# Shaping a minibinder to an archaeal S-adenosylmethionine decarboxylase

A lone tryptophan sits in a loop at the edge of this site on an archaeal S-adenosylmethionine decarboxylase, an enzyme of polyamine synthesis. Beside it spread strands rich in aromatic and aliphatic side chains, dotted with polar ones. All structures here are computed, and every verdict on binding is a prediction from a modelled interface, not a measurement.

Target sequence: MGPKAGPLLSDEEAIAKYNNEKQWGLLVSIDLGECDHDLISSKEHITQFAIDLAKEINMKRYGEPYVVFFGDEPKVQGYSLCQLIETSMISGHFAEDTDRCFIDVFSCREFPPEKTAKYVQKYFGAKKMEYSVSFRDI

Starting binder, 70 residues: GREEEYRRLLADYEADLRARAAGLPPGVRRLVEREIDTNMDFLRRAGPEDYEGAERFLEIMRLFVELVAS

Predicted starting complex, target first:
Amino acid sequence: MGPKAGPLLSDEEAIAKYNNEKQWGLLVSIDLGECDHDLISSKEHITQFAIDLAKEINMKRYGEPYVVFFGDEPKVQGYSLCQLIETSMISGHFAEDTDRCFIDVFSCREFPPEKTAKYVQKYFGAKKMEYSVSFRDI
Amino acid sequence: GREEEYRRLLADYEADLRARAAGLPPGVRRLVEREIDTNMDFLRRAGPEDYEGAERFLEIMRLFVELVAS
């Protein structure tokens, strides 16, 4: 179990906290494990993911997804993603050797954290998922 | 060599990104700095094999910080 033993707030509560406390940033950090290897090693699938996720959370993209393969070391070898969305960014790192993915969804507007994390989990066929939610300091 | 140039690329971009982030309101700044930490840690471990790919990734991060500031 990660630093949070599951979310203490429902998506509705997280969105309400964001809005009521005049937050200007919401970061959902998603760790996926036991992903479908073929999906996380496909540049096309990852590129489409950026497009589809932005639609799912109602964020307009700024520019096209940038998906690039990195890795001198096996444990980090794989695709990396960055996609600007208006006032924010989606980033991801897709480790092929371990079938683990690390996706950050940063937005200056609210979006439903658990629903988003579950969407991402399903998109990559991950059997394990943990996520954390960070708000700007009040 | 290639490794020295890569290290310099990362250091220069990180310094610039953090300088830009320092001008953000504290709460937003903390979140942006966390994004910088995460991606810089990854790029350091990825190594210099694709210098141009890393440079473009970093330039997109610079645009991200500028968009957050606007």

The binder lays its second and third helices, and the loop between them, across these strands. Each variant carries substitutions in the binder and is compared with the reference, the best design so far.

## 1. D50S

Does D50S loosen the binder's predicted hold on the target? No, the modelled hold becomes firmer, and this variant becomes the reference. In the binder's connecting loop, serine packs against target Phe70 just as aspartate did. The contacts alone do not explain the gain, though shedding a negative charge near the loop bearing target Asp72 may help.

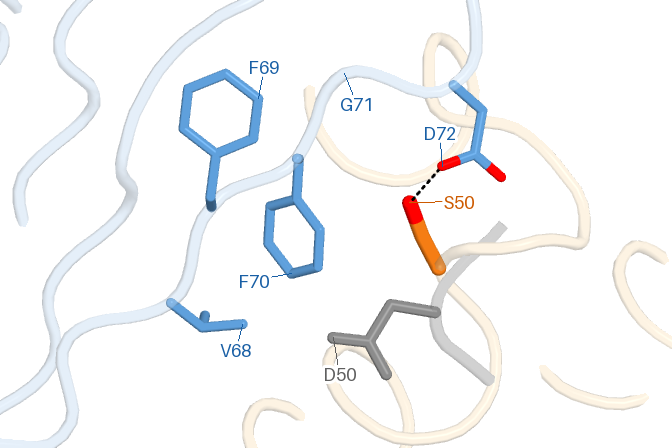
Close-up of D50S beside target Phe70, Gly71 and Asp72, with the old side chain gray, the new one orange and target residues blue. Throughout, dashed lines are the polar contacts of just the one model drawn; the text goes by what most predictions agree on, which may be fewer bonds.

## 2. R45Y/E52Q

Does R45Y/E52Q leave the target more firmly bound in the model? No, it is predicted to bind about as firmly, so the reference stays. On the second helix, tyrosine keeps arginine's contact with target Val76 and adds target Lys75. On the third, glutamine only grazes target Tyr66, as glutamate did. Both positions seem peripheral.

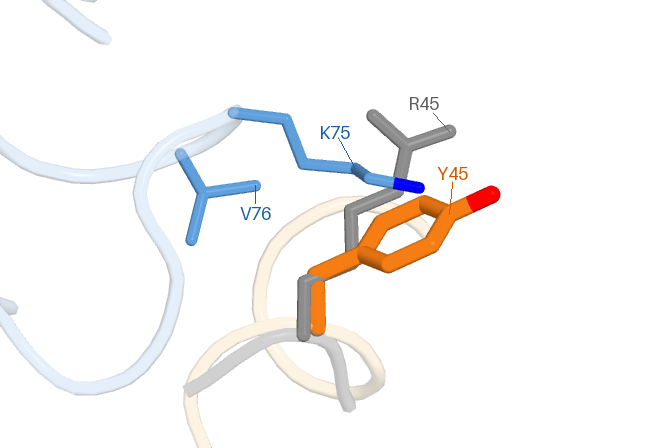
Close-up of R45Y with target Lys75 and Val76.

## 3. R34Q/E49S

Is R34Q/E49S an upgrade for predicted binding? Yes, it is, and both substitutions are carried forward. Binder Gln34, on the second helix, still rests on target Leu27 but gives up arginine's hydrogen bond to target Ser134. In the loop, binder Glu49 sat close to the like-charged target Asp72, whereas serine hydrogen-bonds to it. Binder Ser50 also gains a hydrogen bond to the backbone of target Gly71. Trading repulsion for hydrogen bonds is the likely benefit, although neither substitution is tested alone.

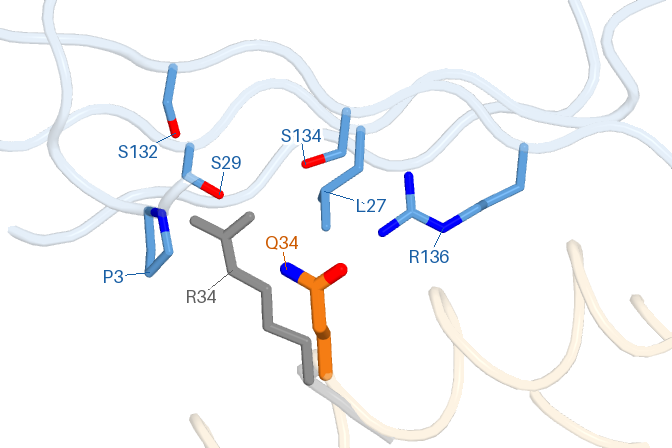
Close-up of R34Q with target Leu27, Ser134 and Arg136.

## 4. E35Q/R45L

True or false: E35Q/R45L strengthens predicted binding. False; it is essentially unchanged, and the reference stands. Binder Glu35, on the second helix, hydrogen-bonds to target Ser91 but lies near the negative target Asp104. Glutamine removes that repulsion and bonds to Asp104 instead of Ser91, perhaps an even trade. Binder Leu45 packs on target Val76, which arginine only brushes in this reference.

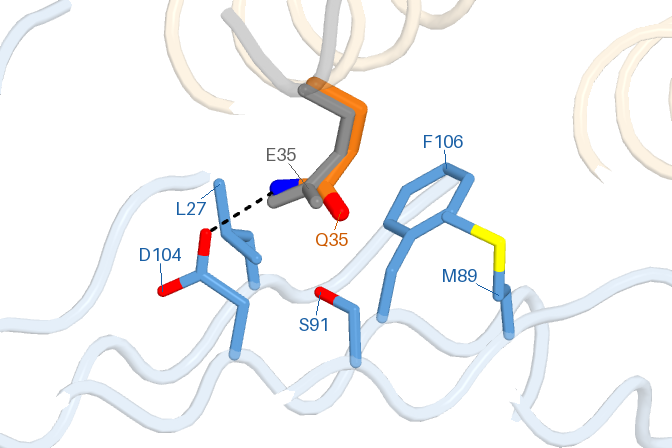
Close-up of E35Q with target Ser91 and Asp104.

## 5. T38L/G53I

Is the T38L/G53I variant predicted to bind worse than the reference? Yes, far worse, and it is dropped. Second-helix position 38 hardly reaches target Asp104 with either side chain. On the third helix, binder Ile53 keeps glycine's backbone hydrogen bond to target Tyr66 and adds packing on target Val68 and Phe70, but binder Ser50 loses its bond to target Gly71. The new bulk may nudge the loop out of place.

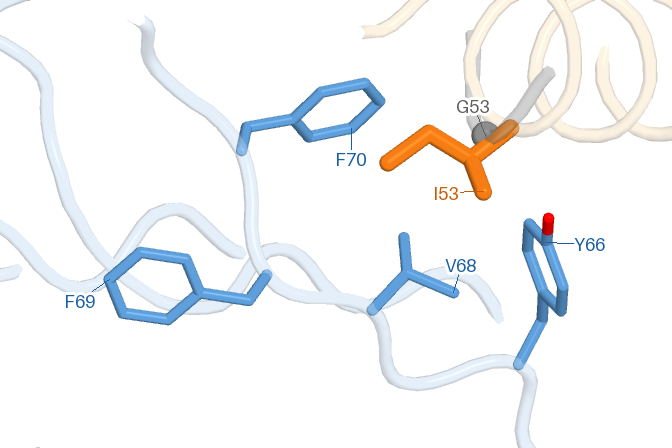
Close-up of G53I with target Tyr66, Val68 and Phe70.

## 6. L31K/R56H

Does L31K/R56H reduce the modelled grip on the target? Yes, sharply, so the reference remains. Binder Leu31, on the second helix, nestles against target Gly25, Phe106 and Arg136. Lysine keeps the first two, reaches target Ser134 and hydrogen-bonds to the backbone of target Phe135, but it brings a charge to a largely nonpolar spot, which is probably costly. On the third helix, binder His56 packs on target Tyr66 as arginine did, yet may share the blame.

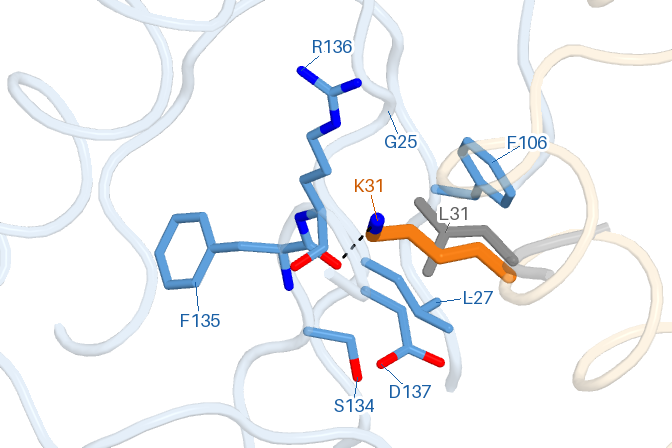
Close-up of L31K with target Gly25, Phe106, Ser134 and Phe135.

## 7. L31I/L63F

Would L31I/L63F be expected to hold the target more firmly than the reference does? No, predicted binding is less firm, and neither substitution is kept. Binder Ile31 retains target Phe106 and Arg136 but exchanges Gly25 for Leu27. On the third helix, binder Phe63 meets target Leu84 just as leucine did. Both remain hydrophobic, so shape may be the problem, though the cost cannot be assigned to either.

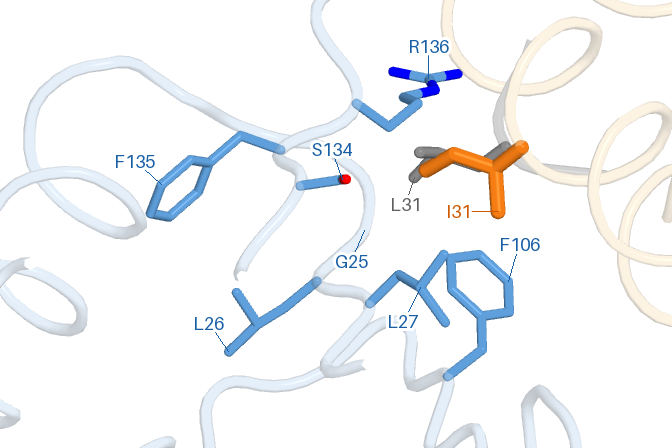
Close-up of L31I with target Gly25, Leu27, Phe106 and Arg136.

## 8. P25G

Is P25G an upgrade in the model? No, it is a sideways move for predicted binding, and the reference holds. Binder Pro25, in the loop before the second helix, touches Ile138 at the target's C-terminus, while glycine makes no lasting contact. That contact appears dispensable.

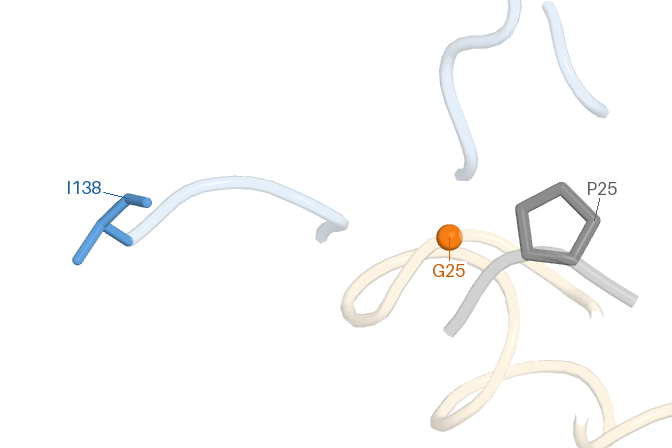
Close-up of P25G with target Ile138.

## 9. L31M/E35D

True or false: L31M/E35D improves modelled binding. False; predicted binding gets much weaker, and the variant is set aside. Binder Met31, like isoleucine, trades target Gly25 for Leu27. Binder Asp35 loses the hydrogen bond to target Ser91 while staying near target Asp104, so the shorter acid seems to keep the repulsion without the compensation. Farther off, binder Phe42 shifts from target Phe102 to Phe70, and binder Ser50 lets go of target Gly71.

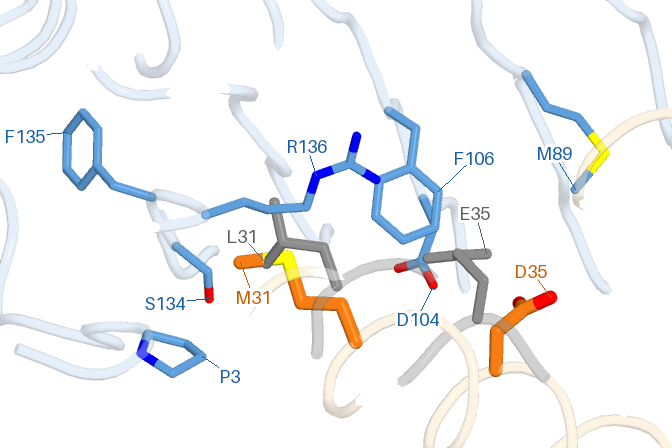
Close-up of L31M/E35D with target Asp104, Phe106 and Arg136.

## 10. P25V/G27A

Is P25V/G27A worse than the reference at binding in the model? No, the prediction is about equivalent, and nothing is carried forward. Binder Val25 loses proline's contact with target Ile138. Early in the second helix, binder Ala27 packs on target Arg136, which glycine only skimmed. This edge of the interface again looks tolerant.

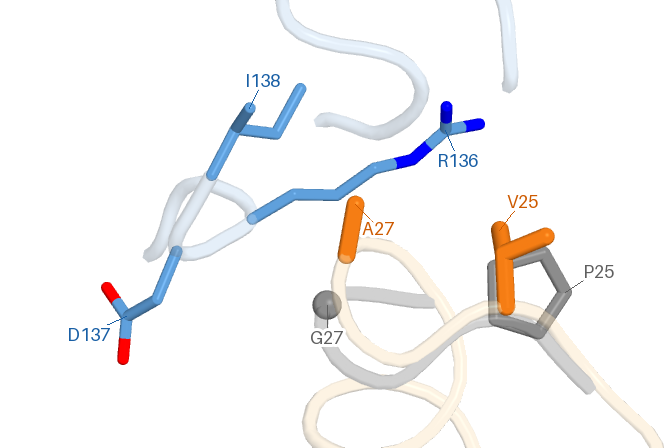
Close-up of P25V/G27A with target Arg136, Asp137 and Ile138.

## 11. R56A

Does R56A weaken the predicted hold? Yes, the modelled hold is reduced, so arginine stays. Binder Ala56 still touches target Tyr66, and the contact partners therefore do not explain the loss. A long side chain tipped with a flat, positive group can cover an aromatic ring far better than a methyl can, which may be the reason.

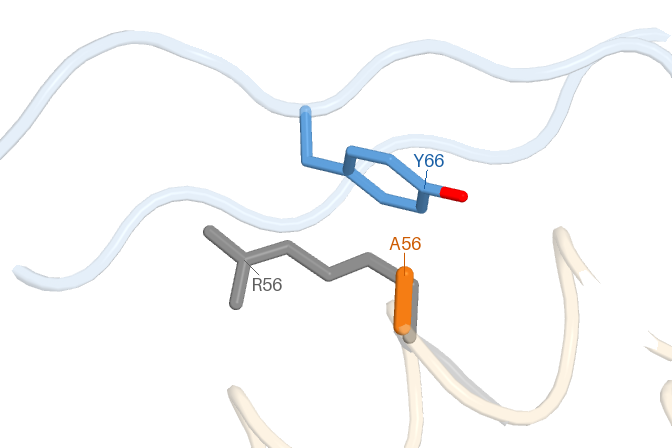
Close-up of R56A with target Tyr66.

## 12. V28L/L63E

Does V28L/L63E leave the target more firmly bound, as modelled? Yes, predicted binding is firmer, and this becomes the reference. On the second helix, binder Val28 leaned on target Trp24, whereas the longer leucine reaches target Phe106, joining the binder's hydrophobic cluster around that ring. Binder Glu63 still packs on target Leu84, presumably through its carbon stem. The new packing is a plausible cause, but the pair is only tested together.

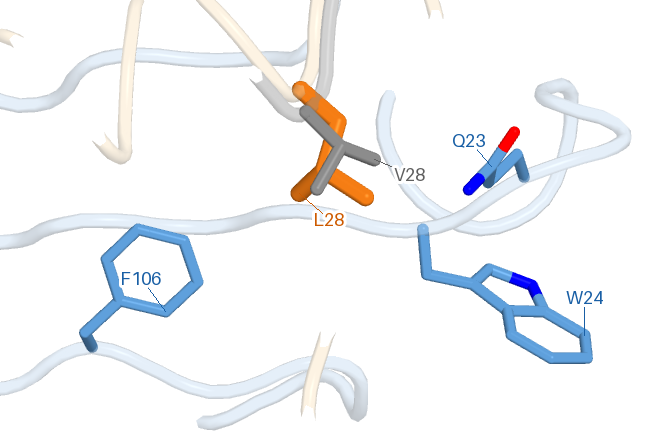
Close-up of V28L with target Trp24 and Phe106.

## 13. G47A/G53V

Is G47A/G53V an upgrade over the reference for predicted binding? No, it is a large downgrade and is discarded. In the loop, binder Ala47 presses on target Asp72, which glycine scarcely met, and binder Val53 adds packing on target Val68 and Phe70. Meanwhile binder Ala46 loses its backbone hydrogen bond to target Asp72, Ser50 its bond to target Gly71, and Ala54 its contact with target Phe70. Added bulk apparently unseats this region.

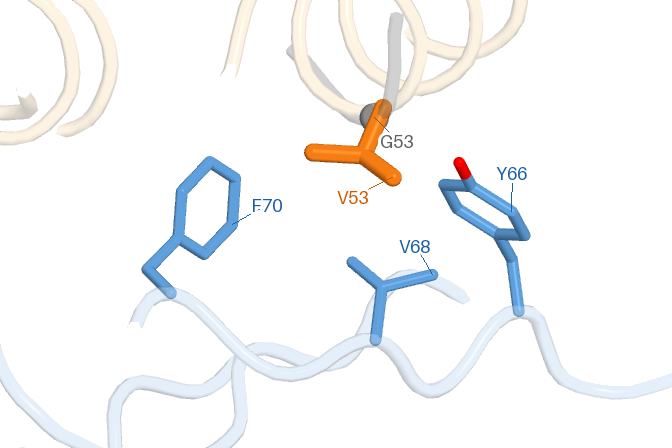
Close-up of G53V with target Tyr66, Val68 and Phe70.

## 14. L31N/R56I

True or false: L31N/R56I is predicted to strengthen binding. False; modelled binding weakens, and the reference stays. The small, polar binder Asn31 keeps target Phe106 and picks up Leu27, but loses Gly25, Ser134 and Phe135. Binder Ile56 still contacts target Tyr66. Since replacing Arg56 with alanine is costly by itself, either substitution could be responsible.

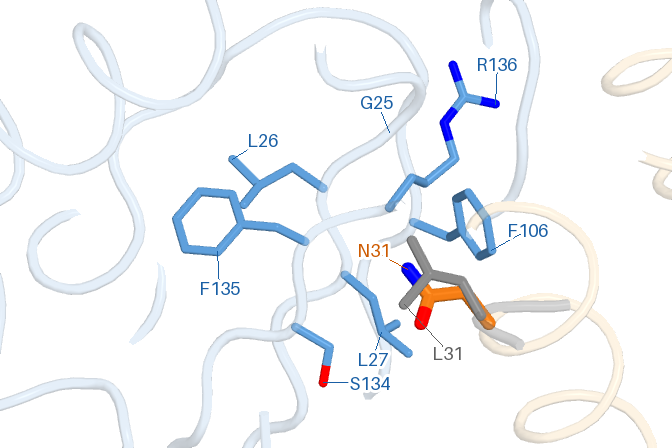
Close-up of L31N with target Gly25, Leu27, Phe106 and Phe135.

## 15. G53P

Is the G53P variant expected to bind worse than the reference? Yes, it is predicted to be worse, so glycine stays. Like isoleucine and valine, proline keeps the backbone bond to target Tyr66 and packs on target Val68 and Phe70. Again binder Ser50 loses target Gly71, while binder Ala54 and Phe57 lose target Phe70 and Ser80, respectively. This lone substitution supports the inference that the helix lies too close to the strand for these side chains.

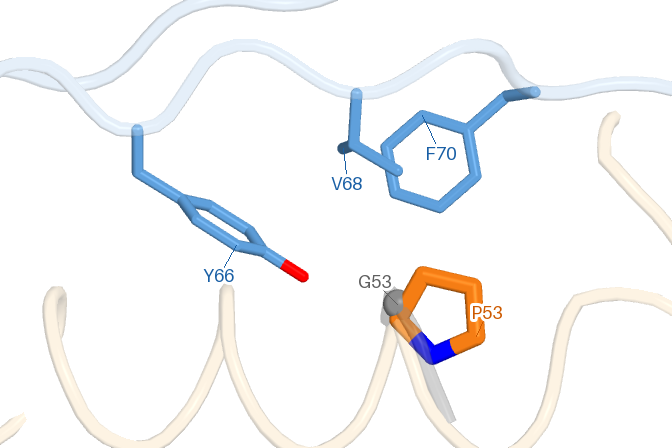
Close-up of G53P with target Tyr66, Val68 and Phe70.

## 16. S49D/F64R

Does S49D/F64R reduce the computed hold on the target? Yes, the predicted hold is greatly reduced, and the variant is rejected. Binder Asp49 replaces serine's hydrogen bonds to target Asp72 with like-charge repulsion. On the third helix, binder Arg64 keeps phenylalanine's partners, target Ser88, Met89 and Phe106, and adds Leu84, but puts a charge in an oily patch. The salt bridge from binder Arg30 to target Asp137 and the bond from binder Glu35 to target Ser91 also disappear. Both substitutions plausibly contribute.

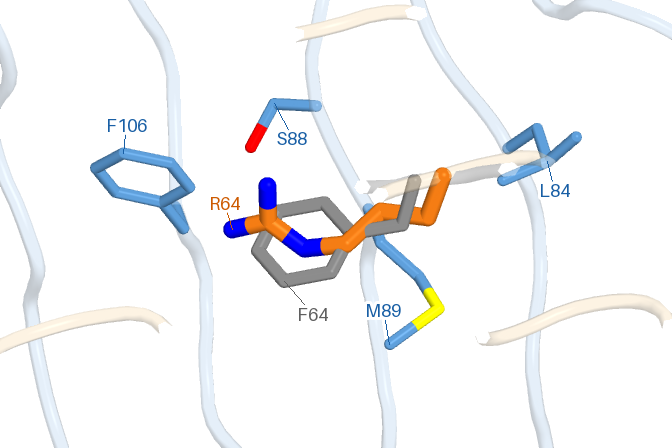
Close-up of F64R with target Leu84, Ser88, Met89 and Phe106.

## What this target wants

The best design is variant 12, which carries V28L/R34Q/E49S/D50S/L63E and is predicted to bind far better than the start, with a confidently modelled interface.

Final binder: GREEEYRRLLADYEADLRARAAGLPPGLRRLVEQEIDTNMDFLRRAGPSSYEGAERFLEIMREFVELVAS

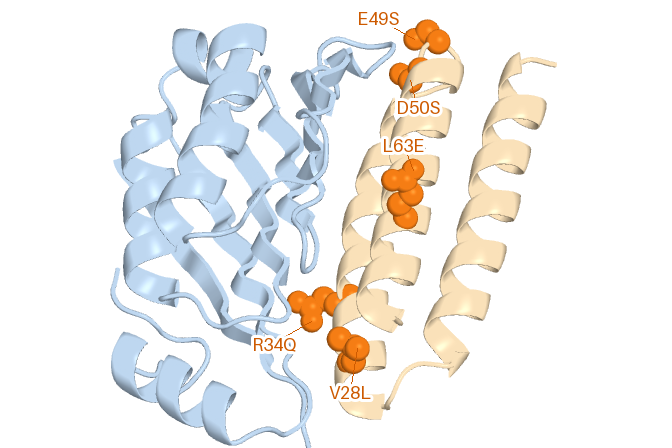
The whole final complex, with the target pale blue, the binder pale orange and side chains that differ from the start as orange spheres.

The predictions favor nonpolar side chains around target Phe106, supplied by binder Leu28, Leu31, Val32 and Phe64. Every variant replacing Leu31 fares worse, though each carries a second substitution. Binder Phe42, Phe57 and Ile60, never varied, cover more of the strands, and Asn39 hydrogen-bonds to target His93.

Near target Gly71 and Asp72, the predictions favor small, neutral hydrogen-bonding residues, namely serines at binder positions 49 and 50. Against target Tyr66 they favor glycine at 53 and arginine at 56. Position 35 seems to need the reach of glutamate or glutamine, while 25, 27, 45 and 52 tolerate the changes tried.

The models argue against acids facing target Asp72, charges in the Phe106 patch, and bulk at binder position 53, where new contacts come at the expense of the neighboring loop's fit.